# Editing a minibinder against a RelE/ParE family toxin

The target is a type II toxin-antitoxin system RelE/ParE family toxin from Verrucomicrobiota.

Target sequence: MAWALQIWSPVFCRHFDRLPPGIQADITHKVDELGKRLNNWPHDRLQGRPEFKLRVGDYRVLYDFDLAAGKLYLLYVGNRREIYKRT

Starting binder: MKRIDFIADIIEFIVENVLNWDEGEILKVTEKDFKEIEKIFKKYEKFLTEEDKKLFKEFKEAYKKGEGAEEALEKIFAYMTAELPKELNQ

Predicted structure:
């Protein structure tokens, strides 16, 4: 199967560009593997929702995909601690 | 400024402030959350579709009533995450 075309949302790009280079590399590697194995990946669907999450250390990538079109949509990335900073 | 920026800002706010990533649930909507979401809708007013306006109206009414705001915001989040790929493909 051909590798999925990765489509980066503007907000994903903005958050990604601010990440440390090592984290950028880890996310890039994991997203590339996801795209290679799109039809066989154990996708972790957000409960009761169409979108999925990908875990990379303390970071989470929100994504969706179109298997028939071979596309992987990267919707958001952020640090888990920042996402849960609600008091 | 484009519609895709509106969708991205709404998703960003919800994910960062009101979404439990582990459970996939919308957290209790505070007054601060409501006001920030309202600001985003006002900021992008010229790019809103009729469905965007309907969904926000439902959310605002539920919040003011004191019940159902989380369910209404869940509808907004689901709608925007479905819309973002469509905007990205244009």
């Amino acid at each position: 199967m051909a590798w999925a075309l990765q489509i980066w949302s503007p907000v994903f790009c903005r958050h990604f560009d601010r990440l440390p280079p090592g984290i950028q590399a880890d996310i890039t590697h994991k997203v590339d593997e996801l795209g290679k194995r799109l039809n066989n990946w154990p996708h972790d669907r957000l409960q009761g929702r169409p979108e999925f999450k990908l875990r990379v250390g303390d970071y989470r990538v929100l994504y969706d995909f179109d298997l028939a079109a071979g596309k992987l949509y990267l919707l958001y990335v952020g640090n888990r601690r920042e996402i849960y900073k609600r008091t | 400024m484009k519609r895709i920026d509106f969708i991205a800002d709404i998703i960003e706010f919800i994910v960062e402030n009101v979404l439990n990533w582990d459970e996939g649930e919308i957290l209790k909507v505070t007054e601060k959350d409501f006001k920030e979401i309202e600001k985003i809708f006002k900021k992008y007013e010229k790019f809103l579709t009729e469905e965007d306006k309907k969904l926000f109206k439902e959310f605002k009414e539920a919040y003011k009533k004191g019940e159902g705001a989380e369910e209404a915001l869940e509808k907004i989040f689901a709608y925007m995450t479905a819309e973002l790929p469509k905007e990205l493909n244009q």

All structures and binding effects here come from computation rather than measurement.

## Round 1: Methionine in place of Ala8, glutamate in place of Trp21

The binder's Ala8 touches target Val11. Its loop residue Trp21 nestles among target Lys53, Arg60, Val61, Leu62, Tyr76, Ile83 and Tyr84. Together, the edits give a large predicted loss, so the starting design remains the baseline. No reliable bound arrangement emerges. Exchanging a broad ring for a charged group is a plausible cause, though neither edit is isolated.

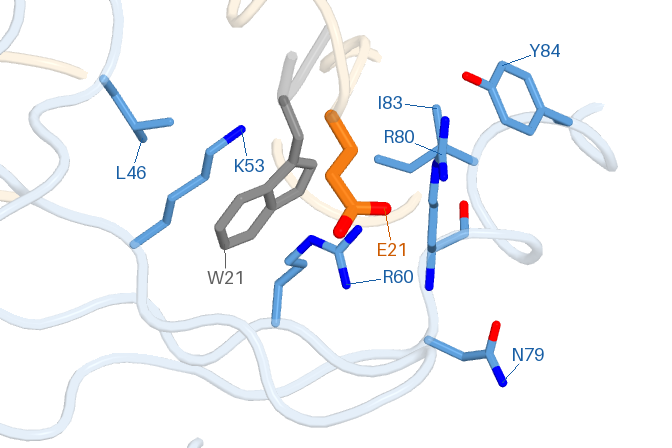
Glutamate (orange) in place of Trp21 (gray), with target residues in blue, including Lys53, Arg60 and Tyr84. Dashes in these pictures mark polar contacts in a single prediction; a bond that most other predictions lack is treated as absent in the text.

## Round 2: Arginine in place of Ala82

Ala82, in the binder's fourth helix, has no lasting contact with the target. The variant ranks about level with the baseline and is set aside. Arginine only grazes target Pro50, probably too lightly to matter.

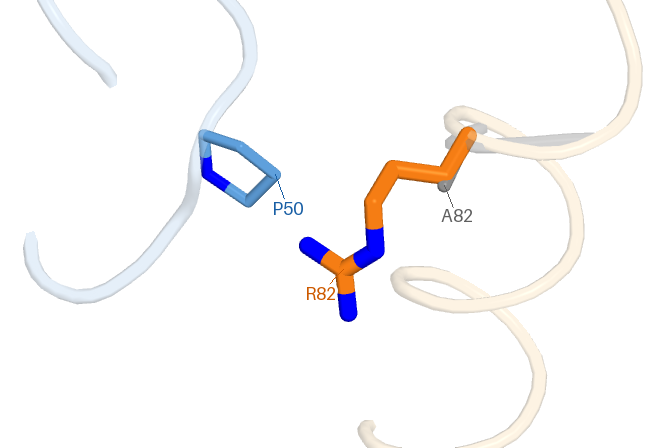
Arginine in place of Ala82, with target Pro50.

## Round 3: Glutamine in place of Lys28

The binder's loop residue Lys28 brushes target Arg86. The edit is computed to be roughly neutral and is not kept. A backbone hydrogen bond to Arg86 appears, but seems to add little.

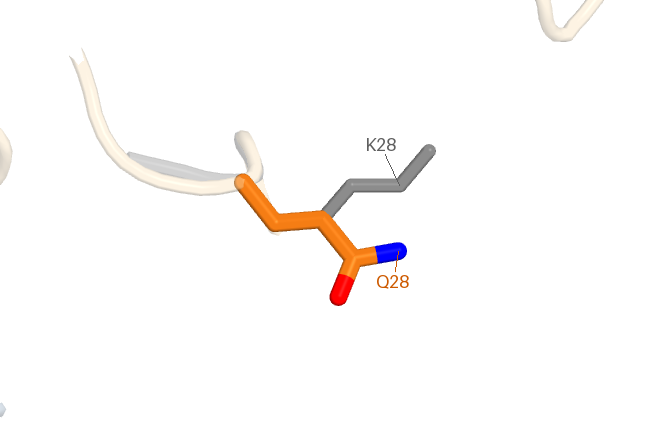
Glutamine in place of Lys28, with no target residue near enough to show.

## Round 4: Arginine in place of Glu12

Glu12, in the binder's first helix, forms a salt bridge with target Arg14, hydrogen-bonds to His15 and touches Val11 and Tyr76. The variant scores far below the baseline. Its bound position is uncertain, but reversing the charge likely turns attraction to Arg14 into repulsion.

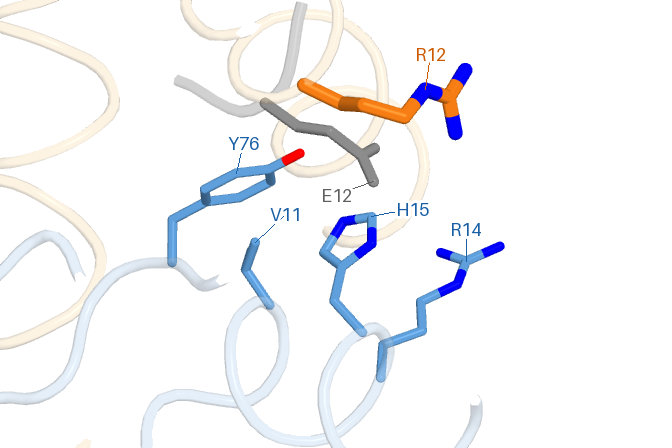
Arginine in place of Glu12, with target Val11, Arg14, His15 and Tyr76.

## Round 5: Valine in place of Pro85

Pro85, in the binder's fourth helix, rests against target Tyr73. Valine is predicted to boost binding and joins the baseline. It keeps that contact, while binder Phe77 now reaches target Leu62. Proline lacks the backbone NH used in helical hydrogen bonds, so valine may steady the helix while preserving a nonpolar surface.

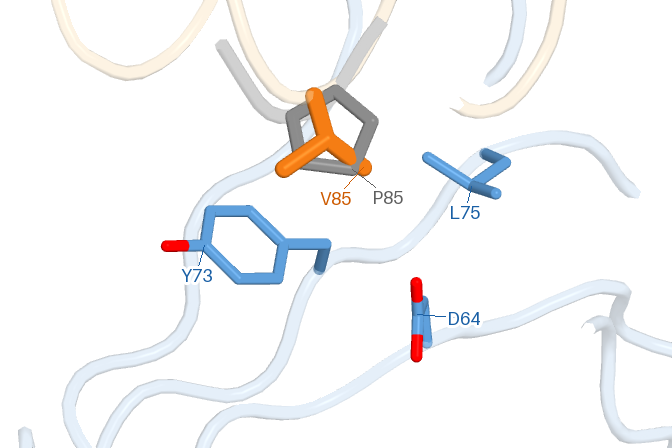
Valine in place of Pro85, with target Asp64, Tyr73 and Leu75.

## Round 6: Alanine in place of Val15, methionine in place of Phe77

Val15, in the binder's first helix, touches target Tyr76 and Ile83. Phe77, in the fourth, meets target Arg49 and Leu62. The pair scores about even with the baseline and is not adopted. Alanine retains Tyr76 and methionine retains Arg49, suggesting that these nonpolar replacements preserve enough of the fit, at least together.

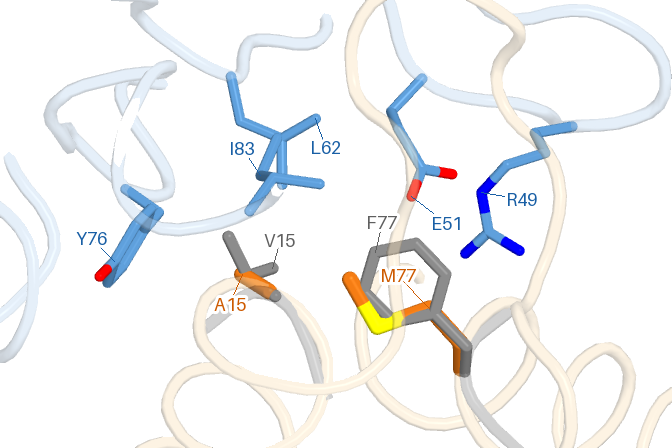
Alanine in place of Val15 and methionine in place of Phe77, with target Arg49, Leu62, Tyr76 and Ile83.

## Round 7: Methionine in place of Val18

Val18, in the binder's first helix, makes glancing contact with target Arg86. The design ranks better and becomes the baseline. Methionine also only skims Arg86, while binder Trp21 trades target Ile83 for Arg80. These contacts do not clearly explain the gain.

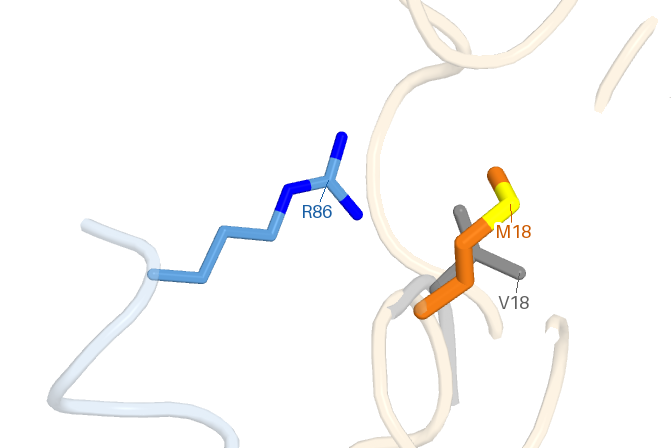
Methionine in place of Val18, with target Arg86.

## Round 8: Isoleucine in place of Thr81

Thr81, in the binder's fourth helix, hydrogen-bonds to target Glu51 and lies against it and Leu75. The edit is computed to be unfavorable. Isoleucine still touches Glu51 but has no hydroxyl to offer its carboxylate, which probably accounts for the loss. Some first-helix contacts also disappear.

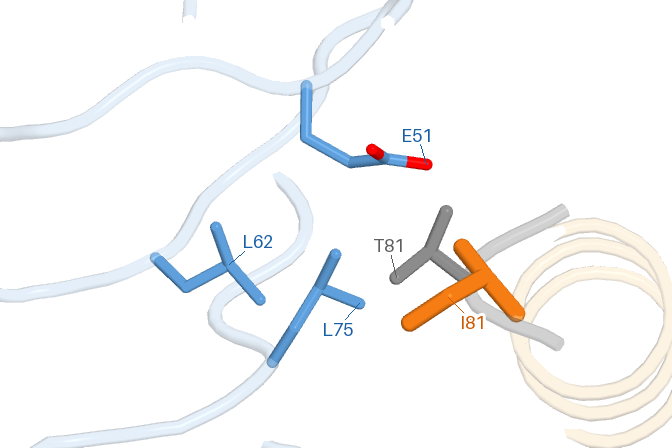
Isoleucine in place of Thr81, with target Glu51, Leu62 and Leu75.

## Round 9: Leucine in place of Val15

The binder's Val15 sits against target Tyr76. With leucine, the design ranks far worse. The longer side chain adds target Leu62, but binder Ala8 loses target Val11 and binder Glu12 loses Tyr76. Extra bulk may displace the first helix, consistent with the earlier tolerance of alanine.

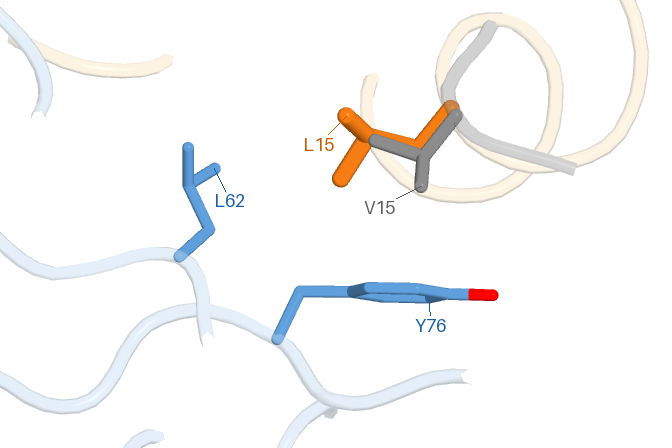
Leucine in place of Val15, with target Leu62 and Tyr76.

## Round 10: Tyrosine in place of Phe77

In this baseline, binder Phe77 leans on target Arg49 and Glu51. Tyrosine is predicted to diminish binding sharply. It keeps both contacts and hydrogen-bonds to Glu51, while binder Thr81 loses its own bond to that residue. The added hydroxyl may disturb a fit better suited to a nonpolar side chain.

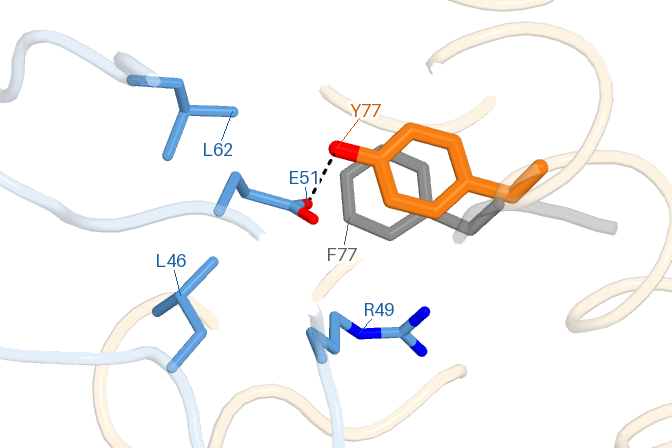
Tyrosine in place of Phe77, with target Leu46, Arg49, Glu51 and Leu62.

## Round 11: Valine in place of Glu16, serine in place of Asn89

Glu16, in the binder's first helix, hydrogen-bonds to target Tyr76. Asn89, in the fourth, bonds to target Lys71 and Tyr73. The combination scores below the baseline. Valine merely brushes target Tyr76 and Glu82, and serine touches Tyr73 without bonding. The missing hydrogen bonds are a likely cause, but either site could be responsible.

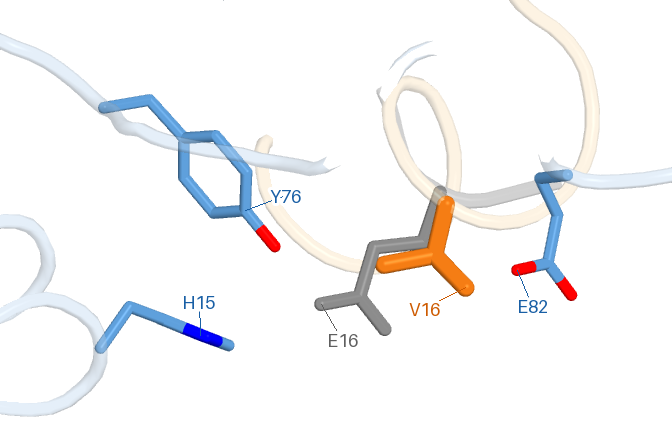
Valine in place of Glu16, with target His15, Tyr76 and Glu82.

## Round 12: Tyrosine in place of Trp21, lysine in place of binder Glu51

Binder Trp21 contacts target Lys53, Arg60, Val61, Leu62 and Arg80. The binder's own Glu51, in its third helix, has no persistent target partner. The result is a large predicted loss. Lysine likewise finds no partner, while tyrosine gains target Tyr76 but gives up Val61 and Arg80. The smaller ring is the likelier cause, although the edits are not separated.

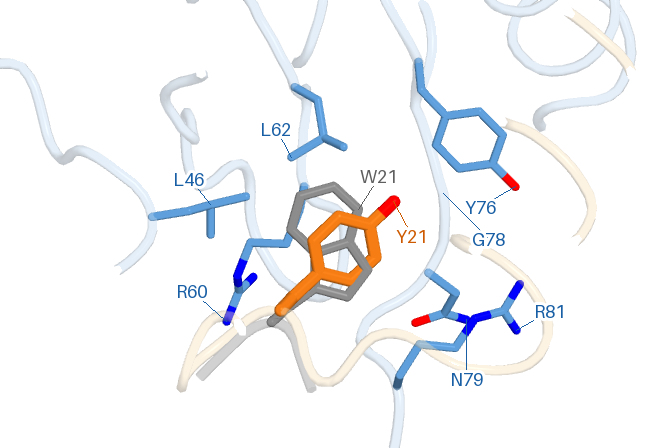
Tyrosine in place of Trp21, with target Arg60, Leu62 and Tyr76.

## Round 13: Glutamine in place of Trp21

Besides covering that patch, binder Trp21 makes a backbone hydrogen bond to target Lys53. This single edit is computed to be strongly unfavorable. Glutamine makes only faint contacts, including target Lys53, Arg60 and Arg80. A flexible polar chain apparently cannot replace the flat indole ring.

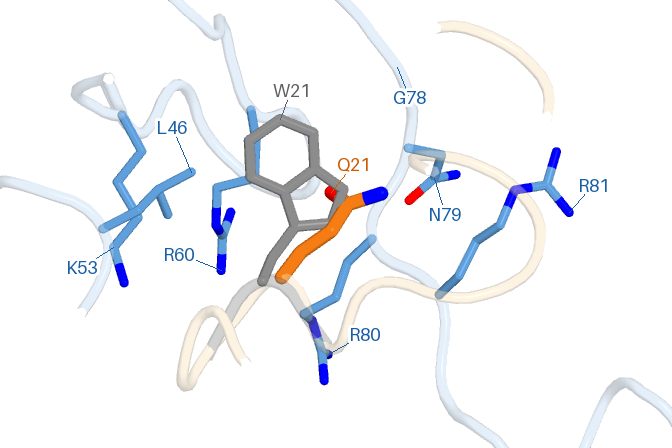
Glutamine in place of Trp21, with target Leu46, Lys53, Arg60 and Arg80.

## Round 14: Valine in place of Trp21

Binder Trp21 has both basic and nonpolar partners, the latter being target Val61 and Leu62. The valine variant ranks far worse than the baseline. It keeps the backbone bond to target Lys53 and picks up Leu46 and Ile83, but loses Val61, Leu62 and Arg80. Hydrophobicity seems insufficient without tryptophan's size and shape.

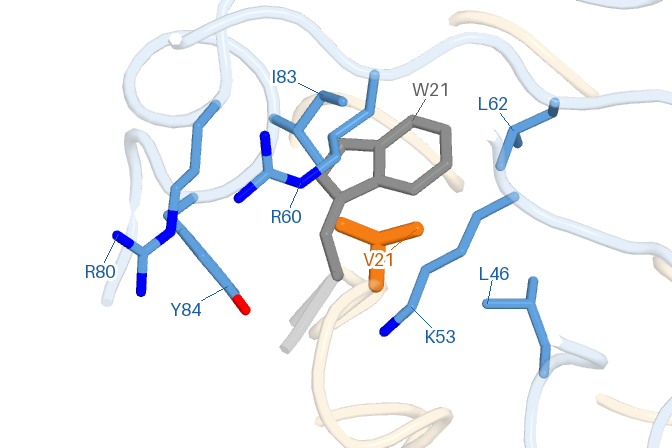
Valine in place of Trp21, with target Leu46, Lys53, Arg60 and Ile83.

## Round 15: Leucine in place of Val15, histidine in place of Phe77

Binder Val15 touches target Tyr76, and binder Phe77 touches target Arg49 and Glu51. The edits are predicted to diminish binding greatly. Leucine again adds target Leu62 as other first-helix contacts slip, and histidine hydrogen-bonds to Arg49 and Glu51. Since leucine alone gives a large loss, histidine's effect remains unclear.

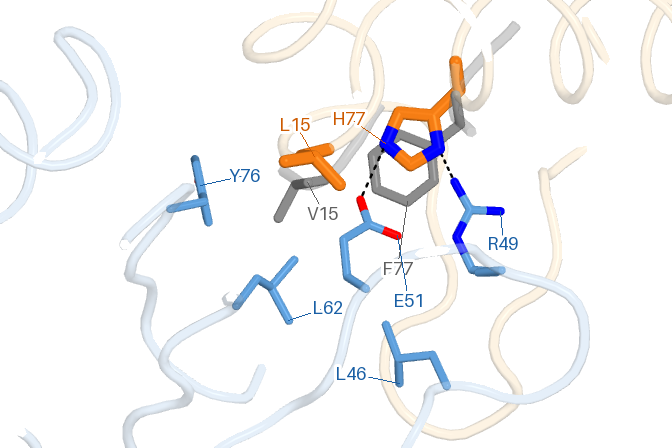
Leucine in place of Val15 and histidine in place of Phe77, with target Arg49, Glu51, Leu62 and Tyr76.

## Round 16: Serine in place of Ala8, tyrosine in place of Asn20

Binder Ala8 meets target Val11, while the binder's loop residue Asn20 scarcely reaches target Ile83. The pair brings a large predicted gain, and both edits enter the baseline. Serine keeps Val11, and tyrosine lies against target Ile83 and Tyr84. Binder Val85 also gains target Asp64 and Leu75. Covering a hydrophobic patch with a ring plausibly helps, but neither edit can be credited alone.

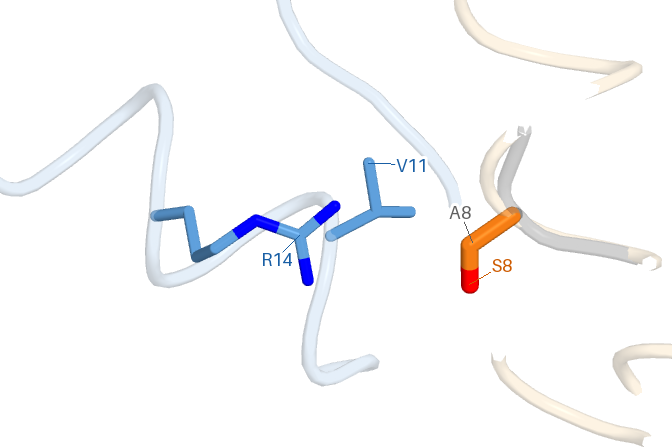
Serine in place of Ala8, with target Val11 and Arg14.

## Round 17: Tyrosine in place of Phe77

In the updated baseline, binder Phe77 still contacts target Arg49 and Glu51. Tyrosine scores far below it. The new side chain bonds to Glu51 and trades Arg49 for target Pro50, while binder Trp21 loses target Lys53 and Val61. Again, the added hydrogen bond seems to cost a better fit elsewhere.

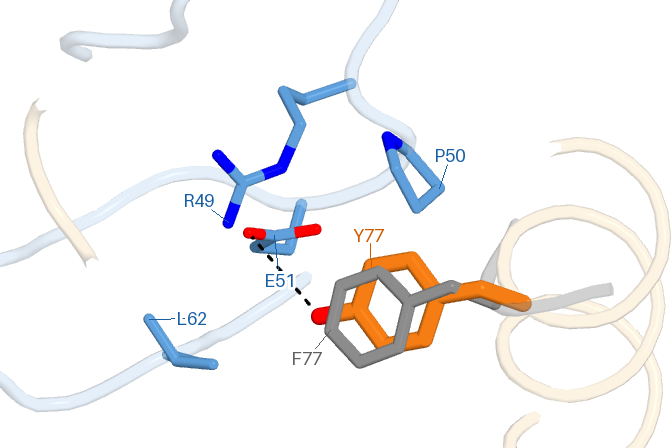
Tyrosine in place of Phe77, with target Arg49, Pro50, Glu51 and Leu62.

## The resulting design and what the target wants

The best design comes from round 16 and ranks far better than the start. It carries Ser8, Met18, Tyr20 and Val85, and its interface is predicted with confidence.

Final binder: MKRIDFISDIIEFIVENMLYWDEGEILKVTEKDFKEIEKIFKKYEKFLTEEDKKLFKEFKEAYKKGEGAEEALEKIFAYMTAELVKELNQ

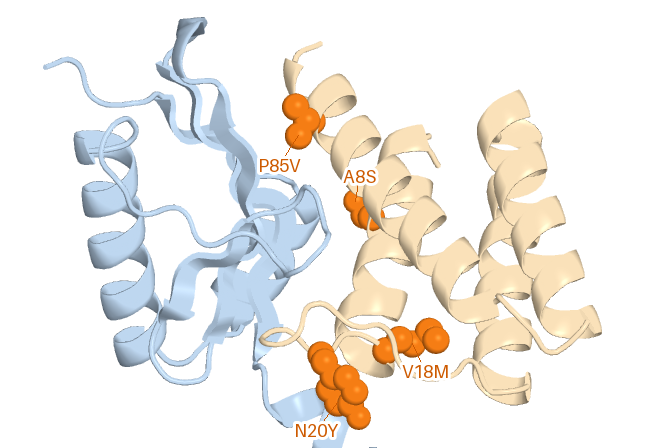
The final complex, with the target pale blue, the binder pale orange and the changed side chains as orange spheres.

In the binder's loop, the predictions favor tryptophan at position 21, spread across target Lys53, Arg60, Val61, Leu62 and Arg80. They also favor tyrosine at 20, against target Ile83 and Tyr84, though it is tested only alongside serine at 8.

In the first helix, they favor glutamate at 12 opposite target Arg14, a small nonpolar residue at 15 against target Tyr76, and methionine at 18. In the fourth, they favor a nonpolar side chain at 77 beside target Arg49, threonine at 81 beside target Glu51, and valine over proline at 85 against target Tyr73. Keeping the binder's hydrogen-bonding Glu16 and Asn89 is preferred to the joint replacement tried.

The predictions argue against shrinking Trp21, reversing the charge at 12, enlarging Val15 to leucine, or placing tyrosine at 77 or isoleucine at 81, even where such an edit creates a new contact.